Biochemist: How does a nanobody grip a surface where greasy leucine and valine side chains lie among positively charged arginines and lysines? That is the problem posed by this bacterial Roadblock/LAMTOR2 domain-containing protein.

The target sequence: MITDKKGEAAVSDIEQWANRITTSVDAQMAASVYYDEDSSTYVLRLAKGNRVLLFRLSEAQVQTREREEECEKTLRGKIKGLSS

The starting nanobody: EVQLVESGGGLVQPGGSLTLSCAASGFTFSIDDMAWYRQAPGKKRELVAYIDDDGFTYYMKSVKGRFTISRDNAKNSVYLQMNSLRAEDTAVYYCAAYVWMEEGYYWGQGTLVTVSS

The two are predicted to dock like this:
Amino acid sequence: MITDKKGEAAVSDIEQWANRITTSVDAQMAASVYYDEDSSTYVLRLAKGNRVLLFRLSEAQVQTREREEECEKTLRGKIKGLSS
Amino acid sequence: EVQLVESGGGLVQPGGSLTLSCAASGFTFSIDDMAWYRQAPGKKRELVAYIDDDGFTYYMKSVKGRFTISRDNAKNSVYLQMNSLRAEDTAVYYCAAYVWMEEGYYWGQGTLVTVSS
Repeated sequence: MITDKKGEAAVSDIEQWANRITTSVDAQMAASVYYDEDSSTYVLRLAKGNRVLLFRLSEAQVQTREREEECEKTLRGKIKGLSS
Repeated sequence: EVQLVESGGGLVQPGGSLTLSCAASGFTFSIDDMAWYRQAPGKKRELVAYIDDDGFTYYMKSVKGRFTISRDNAKNSVYLQMNSLRAEDTAVYYCAAYVWMEEGYYWGQGTLVTVSS
């Protein structure tokens, strides 16, 4: 699992996870993460130059060990879409 | 080929309203994410509003509370309702879409919004 923490406390873990994968694929790309309390989701922001792509992961997705591969597949797909 | 076509731009007075529309065509998979960007003369293109396929929305700080993004997945369309317009909102507005299955990020040609007395 990406983190065992909840809410805002998990943001750093998710951001480190996202940046580790993002920079391994495209060194010119950066990821940032914030917690949206209203929807109980993490908003991931990928940026390359002036291009930006947002997507969300739920608390259940980031806290469930069996769903880490799903989350990584989603992130890698977004990275490839933004890189091309 | 994937096409995004914006419409609804024009000249409007400060405090006025406009609705921008963007229709997407030319692909066989669902659009995952849609967004509006804008670019004012001499400035970098900036994200204005974003909506994902679950209906989650994000707005840049200066437009939050005045602009509303929405989508109609059956029509492959995204809309931007712009209220309480200000001179600072003058820009070319671009529609953008991400299609995960094609790993593609697509832009429209833009529609001009001018907010002037």

Structural biologist: Every structure and binding effect here is computed, not measured. Numbering runs sequentially along each chain, not by an antibody scheme. Each round alters the best design so far, the template.

Biochemist: What happens with W100L and Y105F, both in CDR3?

Structural biologist: Computed binding goes up sharply, and this becomes the template. The start has no reliable pose, whereas binder Phe105 now lies against target Arg51 and Leu53. Binder Leu100 makes no lasting contact. Shedding a hydroxyl may suit that patch, or shedding bulk may help the loop settle; neither substitution is isolated.

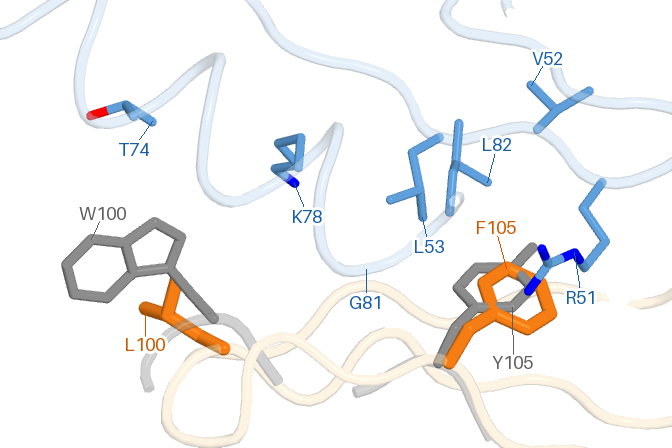
W100L and Y105F near target Arg51, Leu53 and Lys78, with old side chains gray, new ones orange and target residues blue. In every panel, a dashed line is a polar contact in that particular model; the discussion ignores those that don't recur across predictions.

Biochemist: And Y50F with Y58Q, in CDR2?

Structural biologist: That variant is a far poorer predicted binder, with no dependable pose. In the template both tyrosines touch target Leu54, and binder Tyr50 also meets target Leu53 and hydrogen-bonds to the Leu54 backbone. Phenylalanine cannot make that bond, and glutamine offers less nonpolar surface.

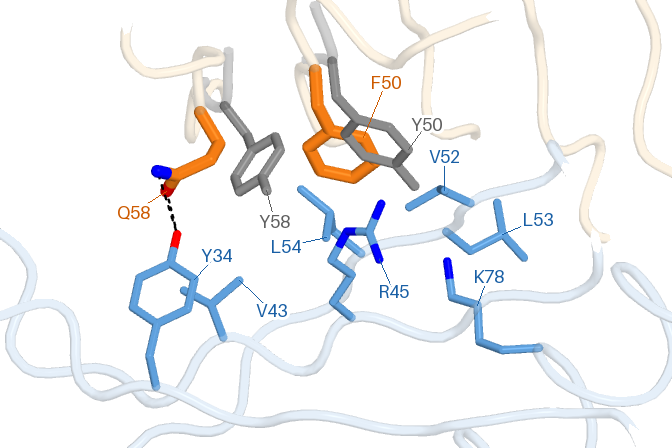
Y50F and Y58Q beside target Leu53 and Leu54.

Biochemist: What about Y58R plus Y98E in CDR3?

Structural biologist: The pair is expected to reduce affinity greatly, and the model cannot place the nanobody reliably. Binder Tyr98 normally nestles between the target's strand residue Leu53 and helical Gly77, Lys78 and Gly81, bonding to the Gly77 backbone. Burying a carboxylate there is probably costly, even near a lysine.

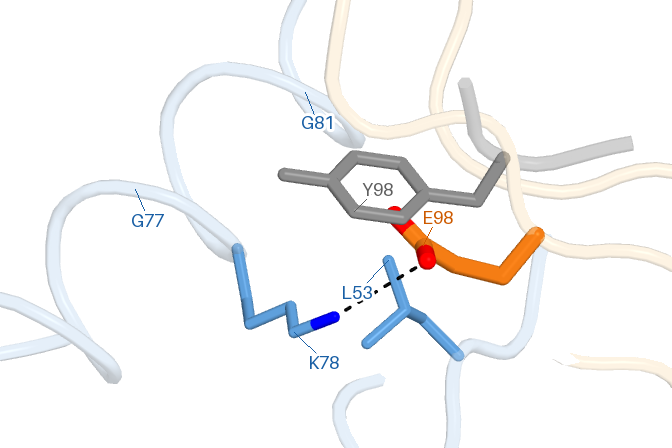
Y98E among target Leu53, Gly77, Lys78 and Gly81.

Biochemist: Suppose it is Y98W, alongside F56N in CDR2?

Structural biologist: Binding is predicted to be much weaker, with no convincing pose. Binder Phe56 covers target Val43, Leu54 and Arg56, which small, polar asparagine would do poorly. Tryptophan may also crowd the helix.

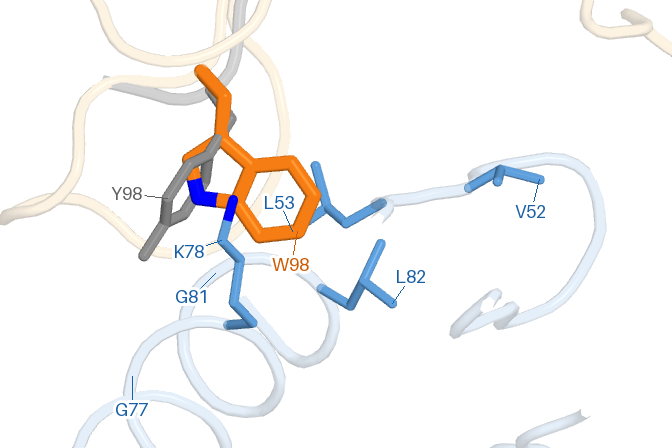
Y98W overlaid on the template's pose, near target Leu53 and Lys78.

Biochemist: How do D54Y, Y58M and F105S fare?

Structural biologist: Computed binding drops steeply, and the pose becomes uncertain. The binder gives up the salt bridge from CDR2's Asp54 to target Arg56, plus two rings that rest on the target's strand. Any of these losses could matter.

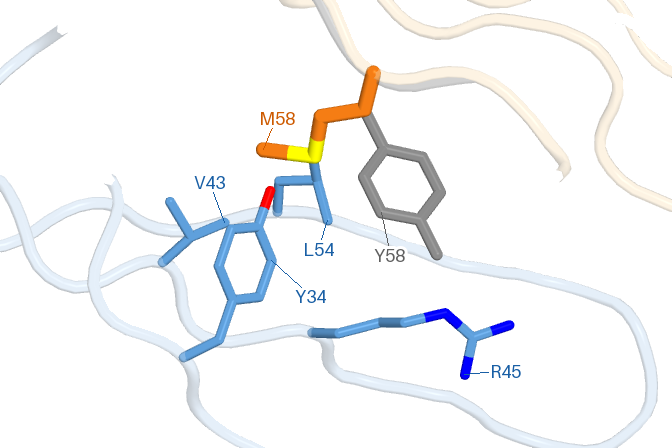
Y58M overlaid on the template's pose, near target Tyr34 and Leu54.

Biochemist: And D52L with Y58N, both in CDR2?

Structural biologist: By the model, that design is far less likely to bind and has no settled placement. Binder Asp52 also pairs with target Arg56. Leucine cannot complement that charge, and asparagine probably covers target Leu54 less well than tyrosine.

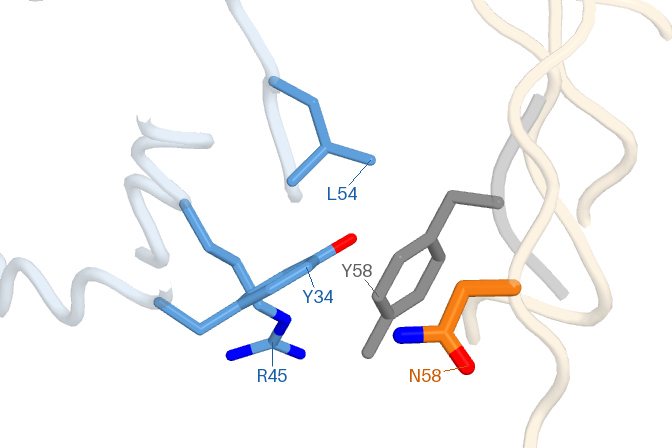
Y58N with target Tyr34, Arg45 and Leu54.

Biochemist: What does a round of Y50I, F56L and Y58R give?

Structural biologist: A much poorer predicted binder, lacking a trustworthy pose. All three rings around target Leu54 disappear, along with the hydrogen bond to its backbone. Two replacements remain hydrophobic, but may lack the necessary shape and reach.

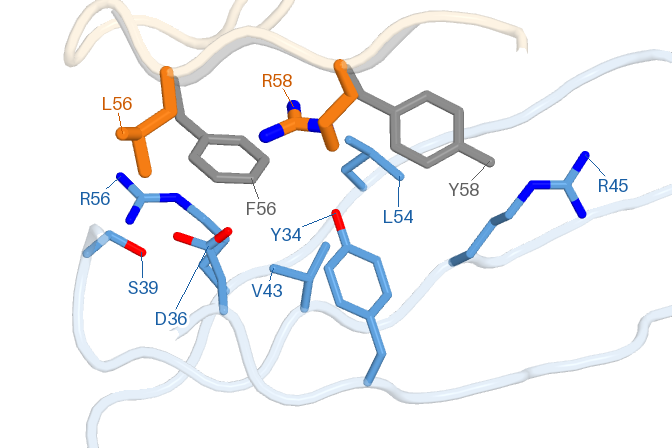
F56L and Y58R overlaid on the template's pose, by target Val43, Leu54 and Arg56.

Biochemist: What of D52Y, F56D and Y98E?

Structural biologist: Expected affinity falls a long way, and no clear pose emerges. The binder loses an acid that pairs with target Arg56 and puts acids where rings meet nonpolar surface. Negative charge apparently needs precise placement, even on this basic site.

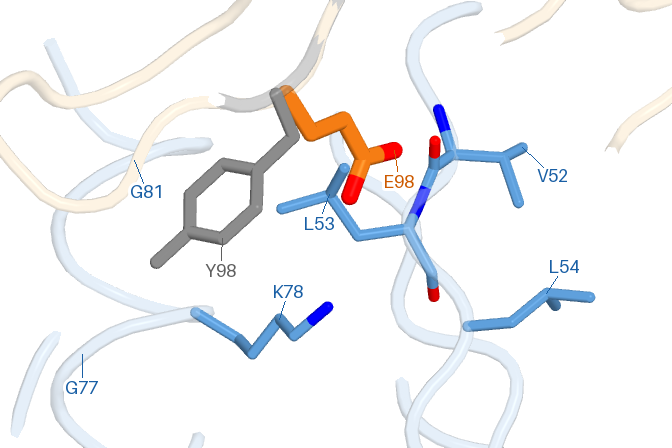
Y98E overlaid on the template's pose, near target Leu53 and Gly77.

Biochemist: And D52Q with F56I?

Structural biologist: It is predicted to bind far more weakly. The nanobody shifts: its Gln52 only grazes target Phe55 and Arg56, with no salt bridge, and its Ile56 keeps none of the ring's steady contacts. Binder Asp54 loses its bridge too, while framework Tyr37 and Arg45 let go of target Arg51 and Asn50.

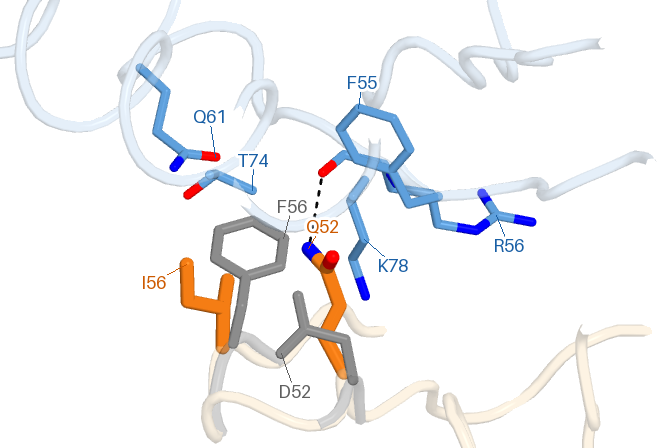
D52Q and F56I near target Phe55 and Arg56, with the template overlaid on the new pose.

Biochemist: Within CDR3, what about Y98W, E103T and F105N?

Structural biologist: Computed binding goes down heavily, leaving no credible pose. Binder Glu103 lies along the target helix at Gly77 and Gly81 and forms a salt bridge with Lys80. Threonine forfeits that charge, while asparagine removes the ring against target Arg51 and Leu53. Tryptophan's share is unclear.

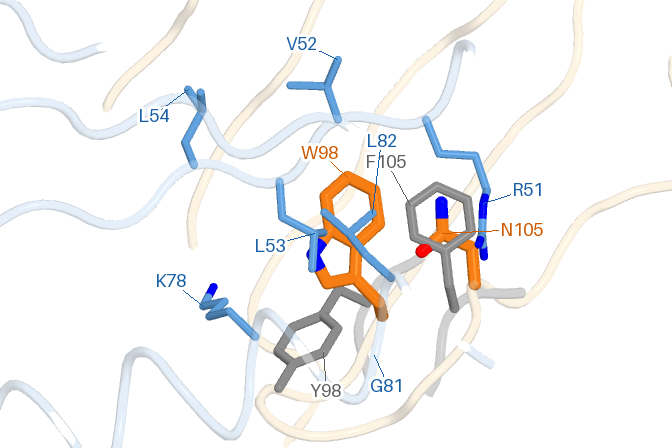
Y98W and F105N overlaid on the template's pose, by target Arg51, Leu53 and Lys78.

Biochemist: How about D33E in CDR1, with Y50H?

Structural biologist: The model finds binding much less likely and cannot settle on a pose. Binder Asp33 pairs with target Lys78; glutamate keeps the charge but may overshoot. Histidine, shorter than tyrosine, may fail to reach the target's Leu54 backbone.

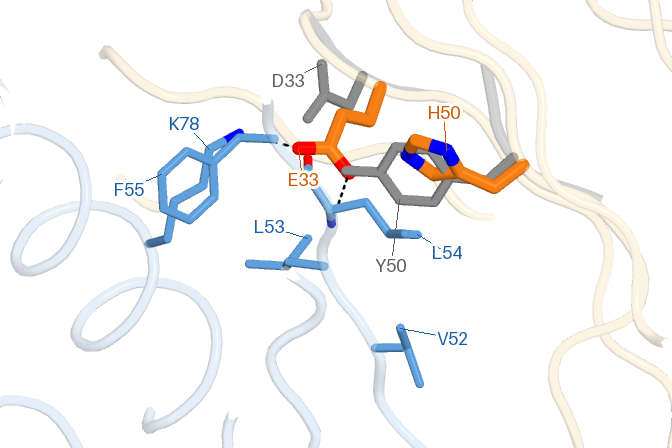
D33E and Y50H near target Leu54 and Lys78.

Biochemist: What do D52W and Y98F do?

Structural biologist: They are expected to enhance affinity, and both enter the template. Binder Trp52 trades a salt bridge for packing against target Leu54 and Arg56. Binder Phe98 keeps target Leu53 and Lys78 but loses the bond to Gly77, which binder Leu100 now touches. Some framework contacts go as well, so added nonpolar packing may be compensating.

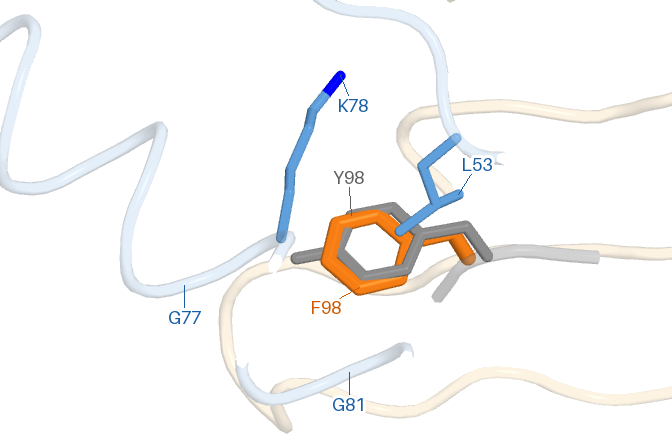
Y98F beside target Leu53, Gly77 and Lys78.

Biochemist: And W52D, with V99T and M101A in CDR3?

Structural biologist: This is a better predicted binder and the new template. Binder Asp52 exchanges the indole's packing for the salt bridge to target Arg56, and binder Phe56 moves from target Ser39 back to Val43. Binder positions 99 and 101 have no persistent contact before or after, so any contribution from them is presumably indirect.

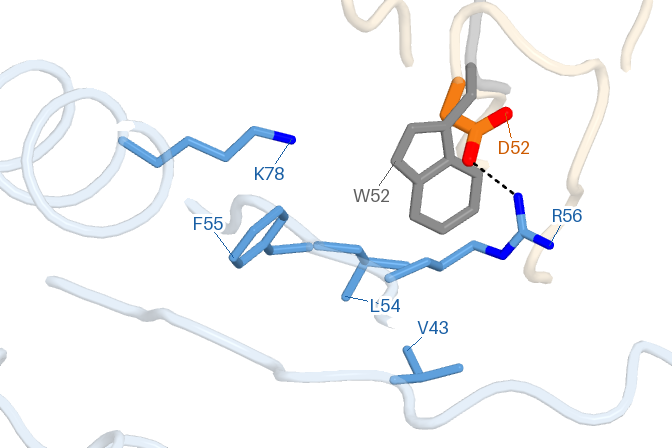
W52D near target Leu54 and Arg56.

Biochemist: What follows from Y50L, E103Y and F105Y?

Structural biologist: A large fall in computed binding. Binder Leu50 still touches target Leu54 but loses Leu53 and the backbone hydrogen bond. Binder Tyr103 keeps the glutamate's contacts with target Gly77 and Lys80, while binder Tyr105 bonds to the target's Val52 backbone and loses Leu82. The loss at position 50 is a plausible cause, though not isolated.

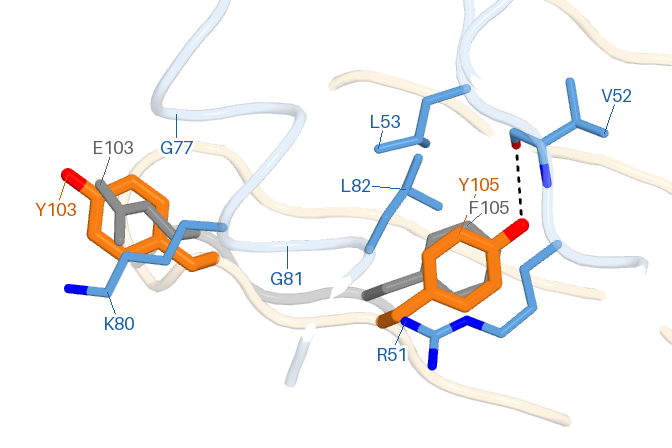
E103Y and F105Y near target Val52, Leu53 and Lys80.

Biochemist: And F105Y together with F56I and E102D?

Structural biologist: That combination is predicted to bind more weakly. Binder Tyr105 keeps its packing and adds the bond to target Val52, and binder position 102 stays out of contact. However, binder Ile56 loses target Val43, and both salt bridges to target Arg56 vanish as binder Tyr58 engages it. Those losses probably outweigh the new bonds.

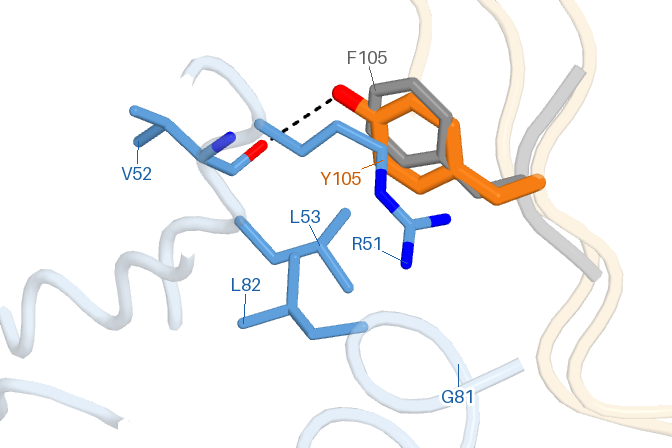
F105Y with target Arg51, Val52, Leu53 and Leu82.

Biochemist: How does D52K with E103S turn out?

Structural biologist: Modelled affinity is greatly reduced. The pose changes, taking binder Lys52 to target Glu70 and the like-charged Arg67. Binder Ser103 leaves the helix and just brushes target Arg56, and binder Tyr50 loses target Leu53. Repulsion between the new lysine and Arg56 could drive the move.

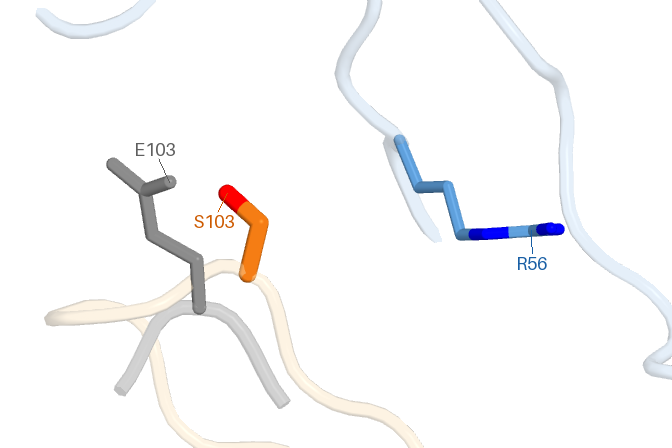
E103S near target Arg56, with the template overlaid on the new pose.

Biochemist: What about T99V and E102D?

Structural biologist: Computed binding is essentially unchanged, so the template stays. Neither position holds on to the target in either form, although binder Tyr37 regains target Arg51. Both seem tolerant of conservative substitutions.

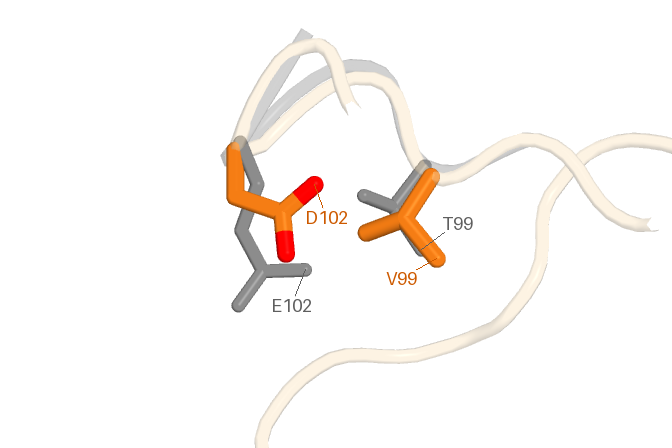
T99V and E102D, with no target residue near enough to draw.

Biochemist: And Y50F, F98D and F105V?

Structural biologist: That variant is far less likely to bind, by the model, and has no reliable pose. It removes the hydroxyl that bonds to target Leu54 and both CDR3 rings against target Leu53, probably leaving that leucine poorly covered.

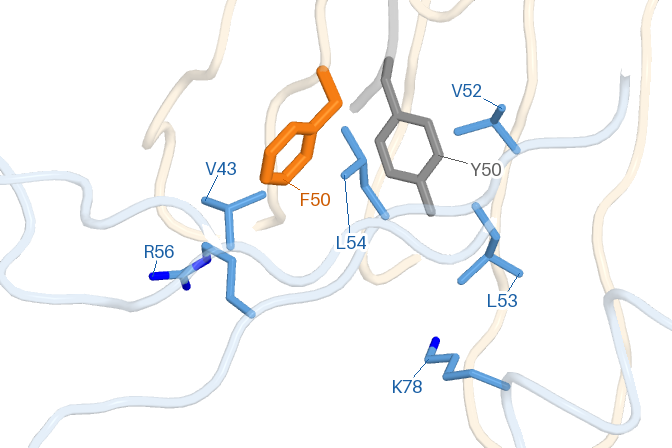
Y50F beside target Leu53 and Leu54.

Biochemist: What happens with Y58M and L100T?

Structural biologist: They are expected to reduce affinity. Binder Met58 touches target Leu54 as tyrosine does, while binder Thr100 loses the leucine's contact with target Gly77. Binder Tyr37 and Phe56 gain packing, so the contacts explain this only partly.

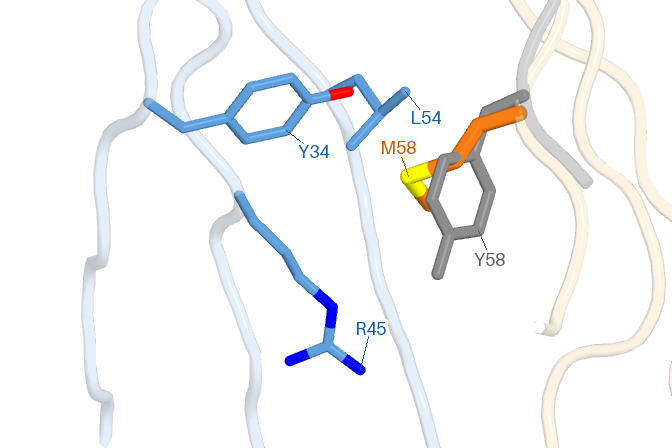
Y58M near target Tyr34, Arg45 and Leu54.

Biochemist: Which design comes out best overall?

Structural biologist: The template carrying Y98F, V99T, W100L, M101A and Y105F, which is predicted to bind far more tightly than the start.

Its sequence: EVQLVESGGGLVQPGGSLTLSCAASGFTFSIDDMAWYRQAPGKKRELVAYIDDDGFTYYMKSVKGRFTISRDNAKNSVYLQMNSLRAEDTAVYYCAAFTLAEEGFYWGQGTLVTVSS

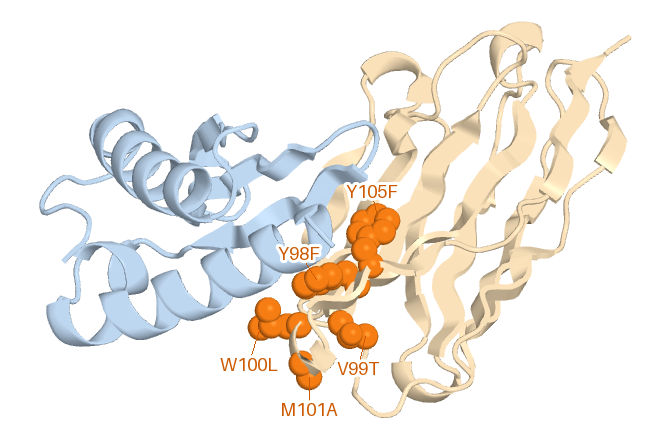
The final complex, with the target pale blue, the binder pale orange and side chains that differ from the start as orange spheres.

Biochemist: So what does this target want from a binder?

Structural biologist: The predictions favor aromatic cover for target Leu53 and Leu54, bordered by acids. On the binder, that means Tyr50 with its hydroxyl reaching the strand backbone, Tyr58 beside it, and Phe98 and Phe105 between strand and helix. Binder Phe56 covers target Val43 and Arg56. Binder Asp52 and Asp54 pair with that arginine, though tryptophan is also accommodated at 52, and binder Asp33 pairs with target Lys78.

The binder's Leu100 and Glu103 rest against the helix, while its framework Tyr37, Arg45, Leu47 and Trp107 line target Asn50 to Val52. Binder positions 99, 101 and 102 make no steady contact.

The predictions disfavor replacing the interface rings with small, polar or charged side chains, removing the Tyr50 hydroxyl, or facing target Arg56 with a positive charge. Because the substitutions come in groups, each of these preferences remains an inference.